Biochemist: The target is shikimate kinase: MKIVLTGFMGTGKTVVGRHLAERLALPFIDLDDAIEAAASMAIPEIFASEGESGFRRRERELIASMANRGSCVVATGGGAVLDPENVRNLRTGAFLVCLVAEPAVILQRLGTDVRRPLLQSSDRLARIRELLEQRGPAYAQADLSIETSGADVEEIVDRIIQQLRLQAGLSPSPSPLIRGR

The starting design is a 75-residue minibinder: MTLEELRDEFIEYDDIGNAYFKMVARYYKAVEEGKISREEAKEELRKKLRNLRKLAKGMPRVEEILDIIEEFINS

Folding the sequences together gives this model.
Amino acid sequence: MKIVLTGFMGTGKTVVGRHLAERLALPFIDLDDAIEAAASMAIPEIFASEGESGFRRRERELIASMANRGSCVVATGGGAVLDPENVRNLRTGAFLVCLVAEPAVILQRLGTDVRRPLLQSSDRLARIRELLEQRGPAYAQADLSIETSGADVEEIVDRIIQQLRLQAGLSPSPSPLIRGR
Amino acid sequence: MTLEELRDEFIEYDDIGNAYFKMVARYYKAVEEGKISREEAKEELRKKLRNLRKLAKGMPRVEEILDIIEEFINS
């Protein structure tokens, strides 16, 4: 069983992914870490030397190679699913789970200083909404959507496991037949 | 500027910003764990910024991100 976590920054993909992998006794793969390992380069160096197109090519190659992996939990960068080829490859024998949160919750998780100017905070909130709208079609391709606002990591992991069992119909066989919300 | 404020500054830079934030955060996590001093982390980050600026010529989005990190280091 492959489980892939995606979603906007600030939704907790890595932390949730590690806890989910532990609960299921599966390996955890952070895709960004795997890209760096395969390239023997830090991602900032990849971007600086090869541009965004170089990073996205390395990302696609690694995701394509994951079709040959056994059971694991994978956390992706939020931009990985903007490429439809990546979505197809990440869903091969797997469940694609999108972690979602309200824009205000995302902003709070990314920055904690409530003394920031109100106008500046409103501009950033509007920008998060805009980015989420732009990414909406890509994130809608997920098999499941799990709301993370107001929940701790263990609650989110419990919801993911519960939804995976409902999708499998109590069967241990992974079948991505149903899209979640 | 706090580390959380730095992360907030990078929301506009999408995946690029996240990668650079993680680079900075690894050093500051090492400081929190007592593995290196804060000044050692700043000096290592300054070295990385110098190298990244050499690579980034002609890539203004990357250069903007490096400016933000330098401001954070010096704050």
């Amino acid at each position: 069983m492959k489980i892939v976590l995606t979603g906007f920054m600030g939704t907790g993909k890595t932390v949730v992914g590690r806890h989910l992998a532990e609960r299921l006794a599966l390996p955890f793969i952070d895709l960004d870490d795997a890209i760096e390992a395969a390239a023997s380069m830090a991602i900032p160096e990849i971007f600086a030397s090869e541009g965004e197109s170089g990073f996205r090519r390395r990302e696609r190659e690694l995701i394509a190679s994951m079709a040959n992996r056994g059971s694991c939990v994978v956390a992706t960068g939020g931009g990985a699913v903007l490429d439809p080829e990546n979505v197809r490859n990440l869903r091969t024998g797997a469940f694609l789970v999108c972690l979602v949160a309200e824009p205000a919750v995302i902003l709070q998780r990314l920055g904690t200083d409530v003394r920031r100017p109100l106008l500046q905070s409103s501009d950033r909130l509007a920008r998060i909404r805009e980015l989420l709208e732009q990414r909406g079609p890509a994130y809608a391709q997920a098999d499941l959507s799990i709301e993370t606002s107001g929940a701790d990591v263990e609650e989110i992991v419990d919801r993911i496991i519960q939804q995976l069992r409902l999708q499998a119909g109590l069967s241990p066989s992974p079948s991505p037949l149903i899209r979640g919300r | 500027m706090t580390l959380e404020e730095l992360r907030d500054e990078f929301i506009e830079y999408d995946d690029i910003g996240n990668a650079y934030f993680k680079m900075v955060a690894r050093y500051y996590k090492a400081v929190e764990e007592g593995k290196i001093s804060r000044e050692e982390a700043k000096e290592e980050l300054r070295k990385k910024l110098r190298n990244l600026r050499k690579l980034a010529k002609g890539m203004p989005r990357v250069e903007e991100i490096l400016d933000i990190i330098e401001e954070f280091i010096n704050s």

Where do they meet?

Structural biologist: Binder helix 1 lies against target L110 and I128, with its acidic side chains reaching target R116, R124 and R127. Binder D14 and D15 pair with further arginines, while helices 2 and 3 cover the target helix bearing I43, P44, F47 and A48. All structures and effects on binding here are computational predictions, not measurements.

Biochemist: Does I16V/A19L/L52V in the binder damage the interface?

Structural biologist: Yes, predicted binding suffers greatly. Originally, binder I16 touches target F47, A19 sits against target I43 and F47, and L52 meets target P44 and E45. The mutant cannot be placed reliably, and no single mutation can take the blame.

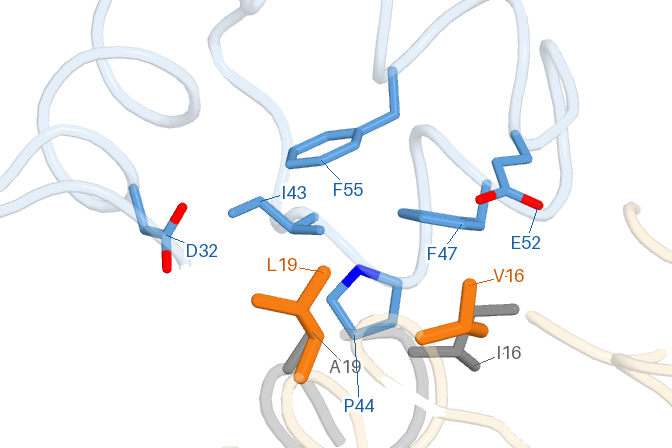
A19L and I16V near target I43, P44 and F47, with old side chains gray, new ones orange and target residues blue. The close-ups each come from a single predicted structure, whose polar contacts are dashed; the text goes by what most predictions agree on, which may be fewer bonds.

Biochemist: After A19L alone, does the binder bind more or less avidly?

Structural biologist: Far less avidly, the prediction suggests, again without a dependable pose. Leucine may fit poorly where alanine's methyl group nestles against target I43 and F47.

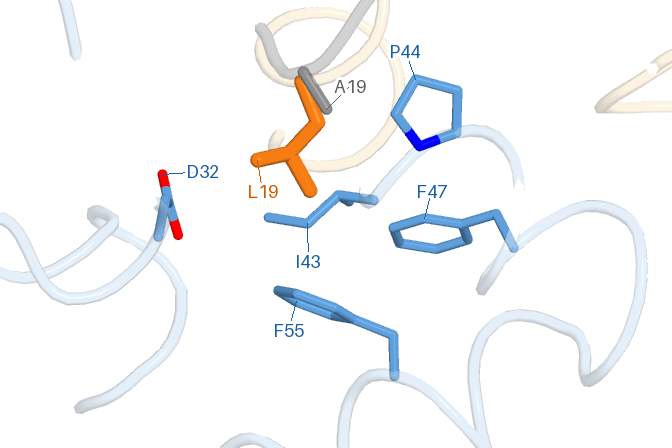
A19L beside target I43, P44 and F47.

Biochemist: What is the expected affinity change for I11E?

Structural biologist: A large decrease. Binder I11 rests on target L110 and I128. No trustworthy pose emerges for the mutant, but burying a charge against those hydrocarbon side chains is probably costly.

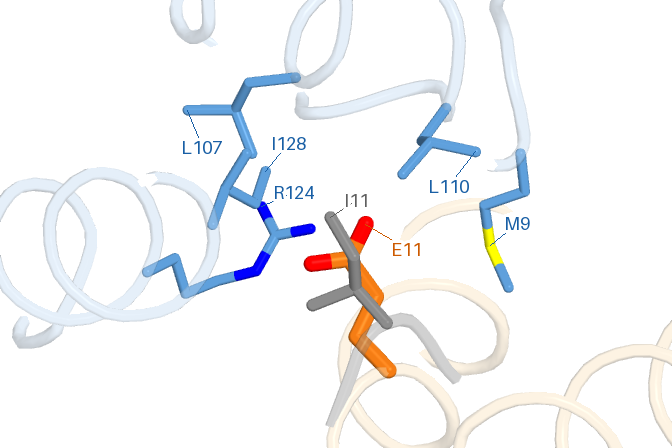
I11E near target M9, L110 and I128.

Biochemist: Is E4V/E9Q/V62W likely to gain or lose affinity?

Structural biologist: It is predicted to lose a great deal. Binder E4 grazes target L110 and G111, E9 forms salt bridges with target R116 and R124, and V62 brushes target A48. Lost charge or tryptophan's bulk could be responsible, but the mutant's placement is too uncertain to tell.

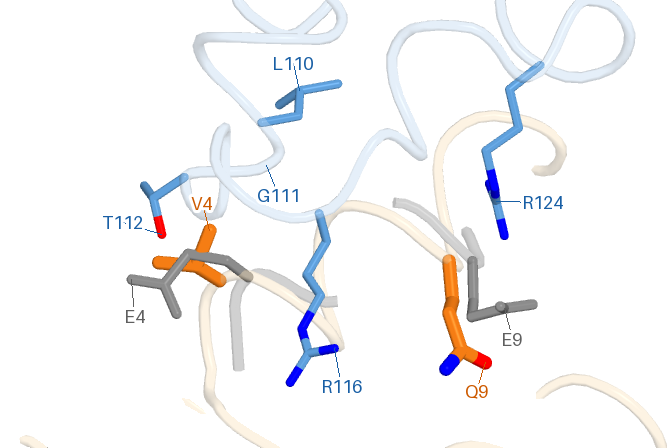
E4V and E9Q near target G111, R116 and R124.

Biochemist: Does N51K harm the interface?

Structural biologist: No, it is predicted to benefit binding, and this mutant becomes the running best. Neither side chain makes a lasting target contact, so direct contacts do not explain the gain. Elsewhere, binder D15 adds a hydrogen bond to the target G78 backbone, while binder Y20 and A56 pick up target F47 and A48, respectively.

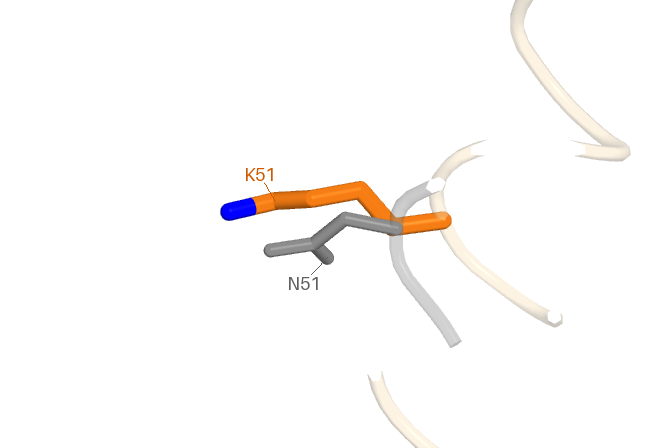
N51K, with no target residue close enough to draw.

Biochemist: With E5W/N18Q/R61N added, is binding tighter or weaker?

Structural biologist: Apparently neither; computed binding looks unchanged, so these are left behind. Binder position 5 has no stable contact either way, and position 18 keeps touching target M9. R61N gives up a salt bridge to target E52. Binder L55 and M59 gain target S49, perhaps offsetting that and the loss of binder D15's backbone hydrogen bonds and A56's packing.

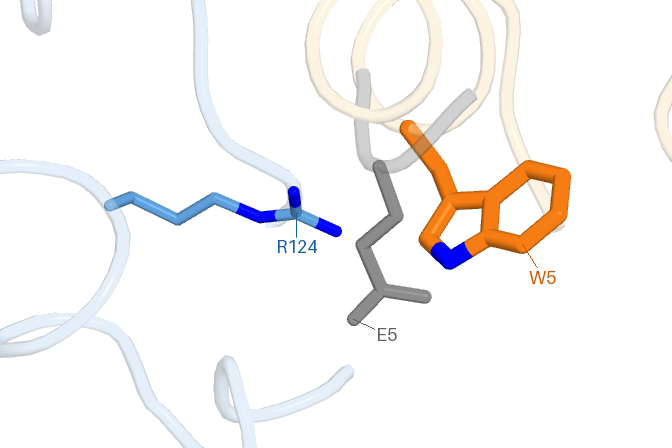
E5W near target R124.

Biochemist: What change in affinity is expected from I11M/D15A/A56Y?

Structural biologist: A steep drop. In the running best, binder I11 contacts target F8, M9, L110 and I128, D15 engages target R56 and the G78 and G79 backbone, and binder A56 touches target A48. Alanine cannot make those polar bonds, and tyrosine may crowd its site, but without a credible pose the cause stays open.

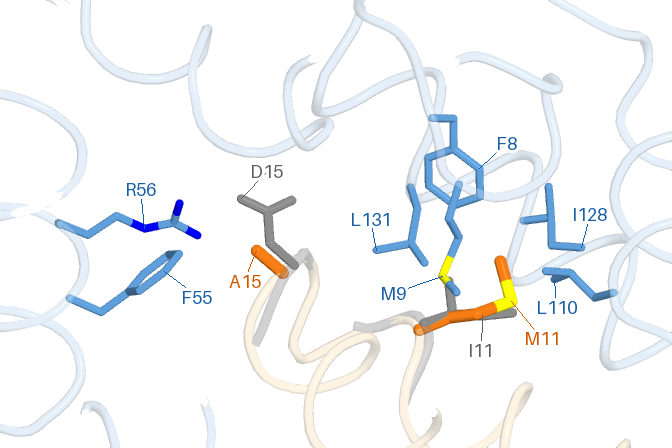
D15A and I11M laid onto the earlier design's pose, near target M9, R56, L110 and I128.

Biochemist: Should T2S/L55F gain or lose affinity?

Structural biologist: It is expected to lose heavily. T2S removes only a glancing contact with target R116. At binder position 55, phenylalanine keeps leucine's contact with target A48 and adds S49, while binder A56 loses target A48. The ring may disturb neighboring packing, though these small shifts hardly explain so large a loss.

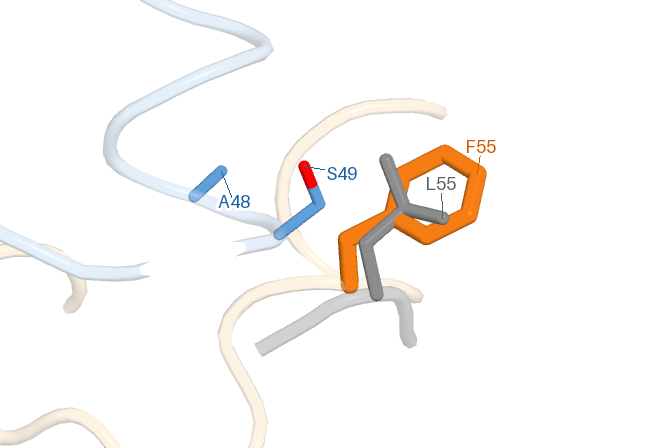
L55F beside target A48 and S49.

Biochemist: Would I11F/D15I/V62I damage the interface?

Structural biologist: No, modelled binding holds, and the running best stays. Binder F11 keeps target L110 and I128, trading F8 and M9 for R127 and L131. Binder I15 replaces aspartate's polar bonds with packing against target F47 and F55, and position 62 still meets target F47 and A48. Nonpolar contact may compensate for the lost bonds, which include binder R61's bridge to target E52.

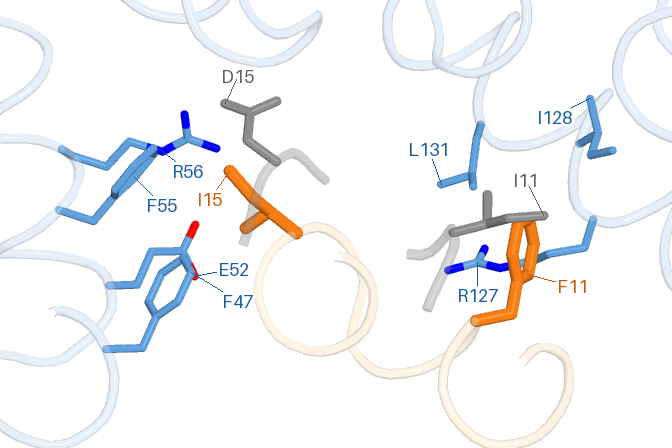
D15I and I11F among target F47, F55, R56, I128 and L131.

Biochemist: After E4Q/M59K, does it bind more or less avidly?

Structural biologist: More avidly, by the prediction, so both join N51K in the running best. Binder Q4 still touches target G111 and now hydrogen-bonds to the T112 backbone. Binder K59 retains methionine's packing against target A48, E50 and G51, and adds hydrogen bonds to the A48 and S49 backbone. Lysine plausibly suits the exposed carbonyls at this helix end, although neither mutation is tested alone.

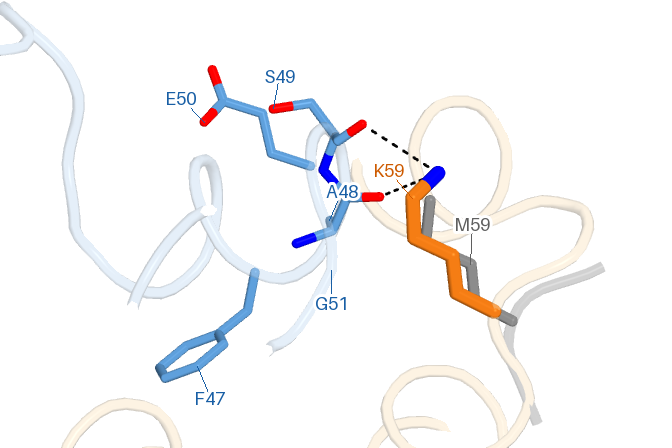
M59K beside target A48, S49, E50 and G51.

Biochemist: What is the expected affinity change for R61A?

Structural biologist: None to speak of, and it is not kept. The salt bridge to target E52 disappears and alanine makes no lasting contact, suggesting that this bridge contributes little.

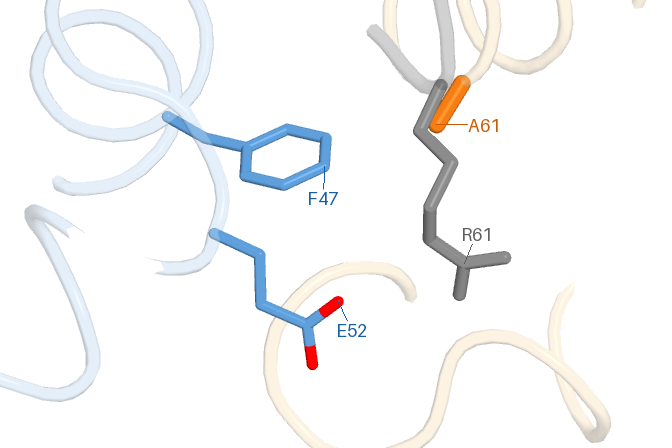
R61A near target F47 and E52.

Biochemist: Is A19I/Y20W likely to gain or lose affinity?

Structural biologist: Likely neither; predicted affinity holds, and the running best stands. Binder position 19 still touches target I43 and P44. Binder W20 keeps target P44 and F47 but loses tyrosine's hydrogen bond to the P44 backbone. Since isoleucine is tolerated here, the trouble with A19L probably involves shape or surrounding residues more than size alone.

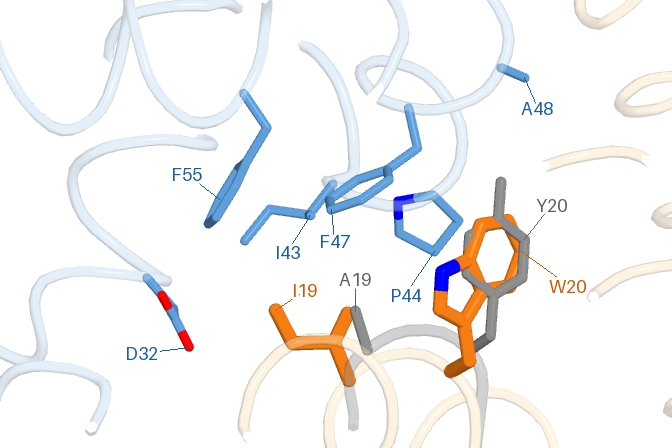
A19I and Y20W beside target I43, P44 and F47.

Biochemist: Does R7W/D15L/L52Q hurt the interface?

Structural biologist: Yes, computed binding suffers badly. Beforehand, binder R7 leans on target L110, D15 bonds to target R56, G78 and G79, and L52 covers target P44 and E45. The mutant has no reliable pose. Because D15I is tolerated in another combination, I cannot simply blame losing aspartate.

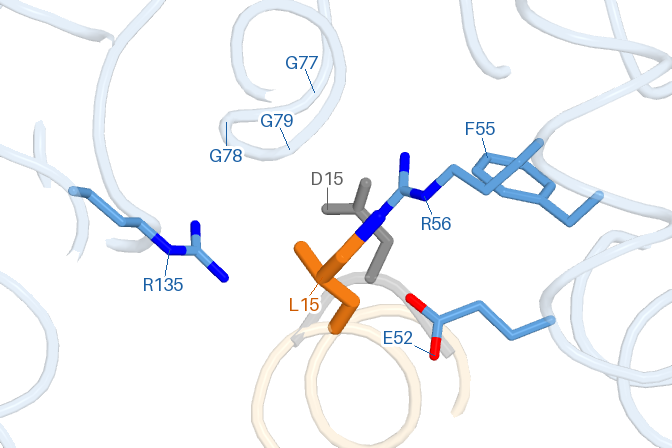
D15L near target R56, G78, G79 and R135.

Biochemist: Does D8E/K59L/V62M bind more or less avidly?

Structural biologist: Much less avidly, as modelled. Binder E8 swaps aspartate's salt bridge with target R124 for one with R116, and hydrogen-bonds to target T112. Binder L59 loses lysine's hydrogen bonds and only skims target A48, while M62 keeps target F47 but loses A48. A loosened hold on that helix end is a plausible cause.

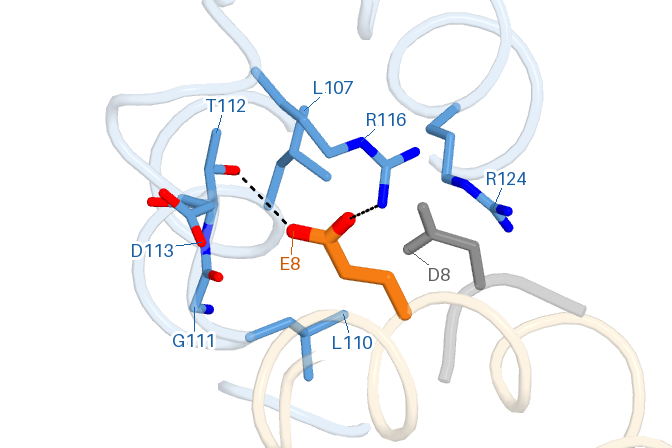
D8E among target T112, R116 and R124.

Biochemist: What affinity change is expected for D8E/D14L/E44I?

Structural biologist: An increase, making this the running best. Binder L14 gives up aspartate's salt bridge to target R135 but packs against target F8, L131 and R135, which may suit this partly greasy patch. Binder E8 bridges to target R116 and touches L107, while binder E9 and D15 take up target R124 and R135, respectively. Binder position 44 has no stable contact before or after. Credit cannot be divided, but D8E is evidently not always harmful.

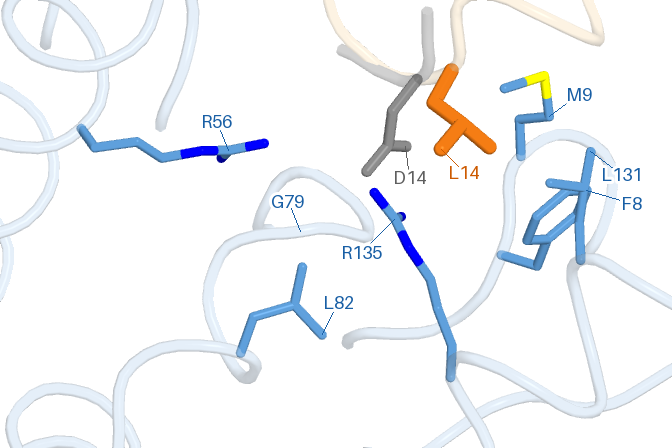
D14L beside target F8, L131 and R135.

Biochemist: Which design is best overall?

Structural biologist: The one carrying E4Q/D8E/D14L/E44I/N51K/M59K: MTLQELREEFIEYLDIGNAYFKMVARYYKAVEEGKISREEAKEILRKKLRKLRKLAKGKPRVEEILDIIEEFINS

It is predicted to bind far better than the start, with a confidently modelled interface in which binder K51 now pairs with target E45.

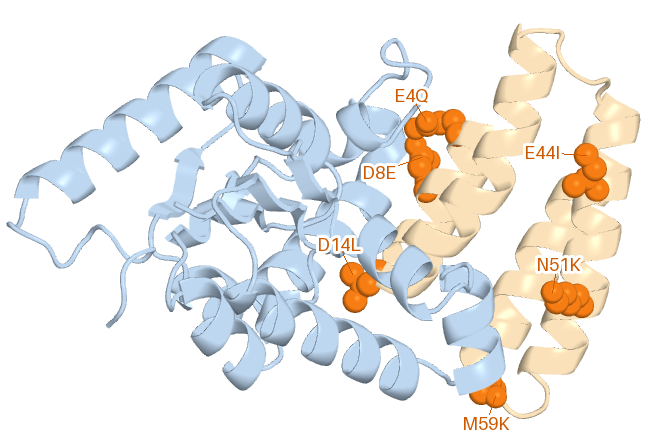
The final complex, with the target pale blue, the binder pale orange and side chains that differ from the start as orange spheres.

Biochemist: What does this target want from a binder?

Structural biologist: The predictions favor nonpolar packing bordered by acidic side chains. Binder positions 11 and 14 suit hydrophobic residues facing target F8, L110, I128 and L131. Acids at binder 8, 9, 12 and 15 meet the target's arginines, although isoleucine at 15 is tolerated in one combination.

Along the target helix from I43 to S49, they favor closely fitting nonpolar residues at binder 16, 19, 52, 55 and 62, an aromatic at 20, and lysines at 51 and 59, the latter reaching the target backbone. Binder position 61 appears forgiving.

They disfavor glutamate at binder 11 and leucine at 19. Phenylalanine at binder 55, leucine at 59 and replacing L52 also deserve caution, though that evidence comes only from combined mutations.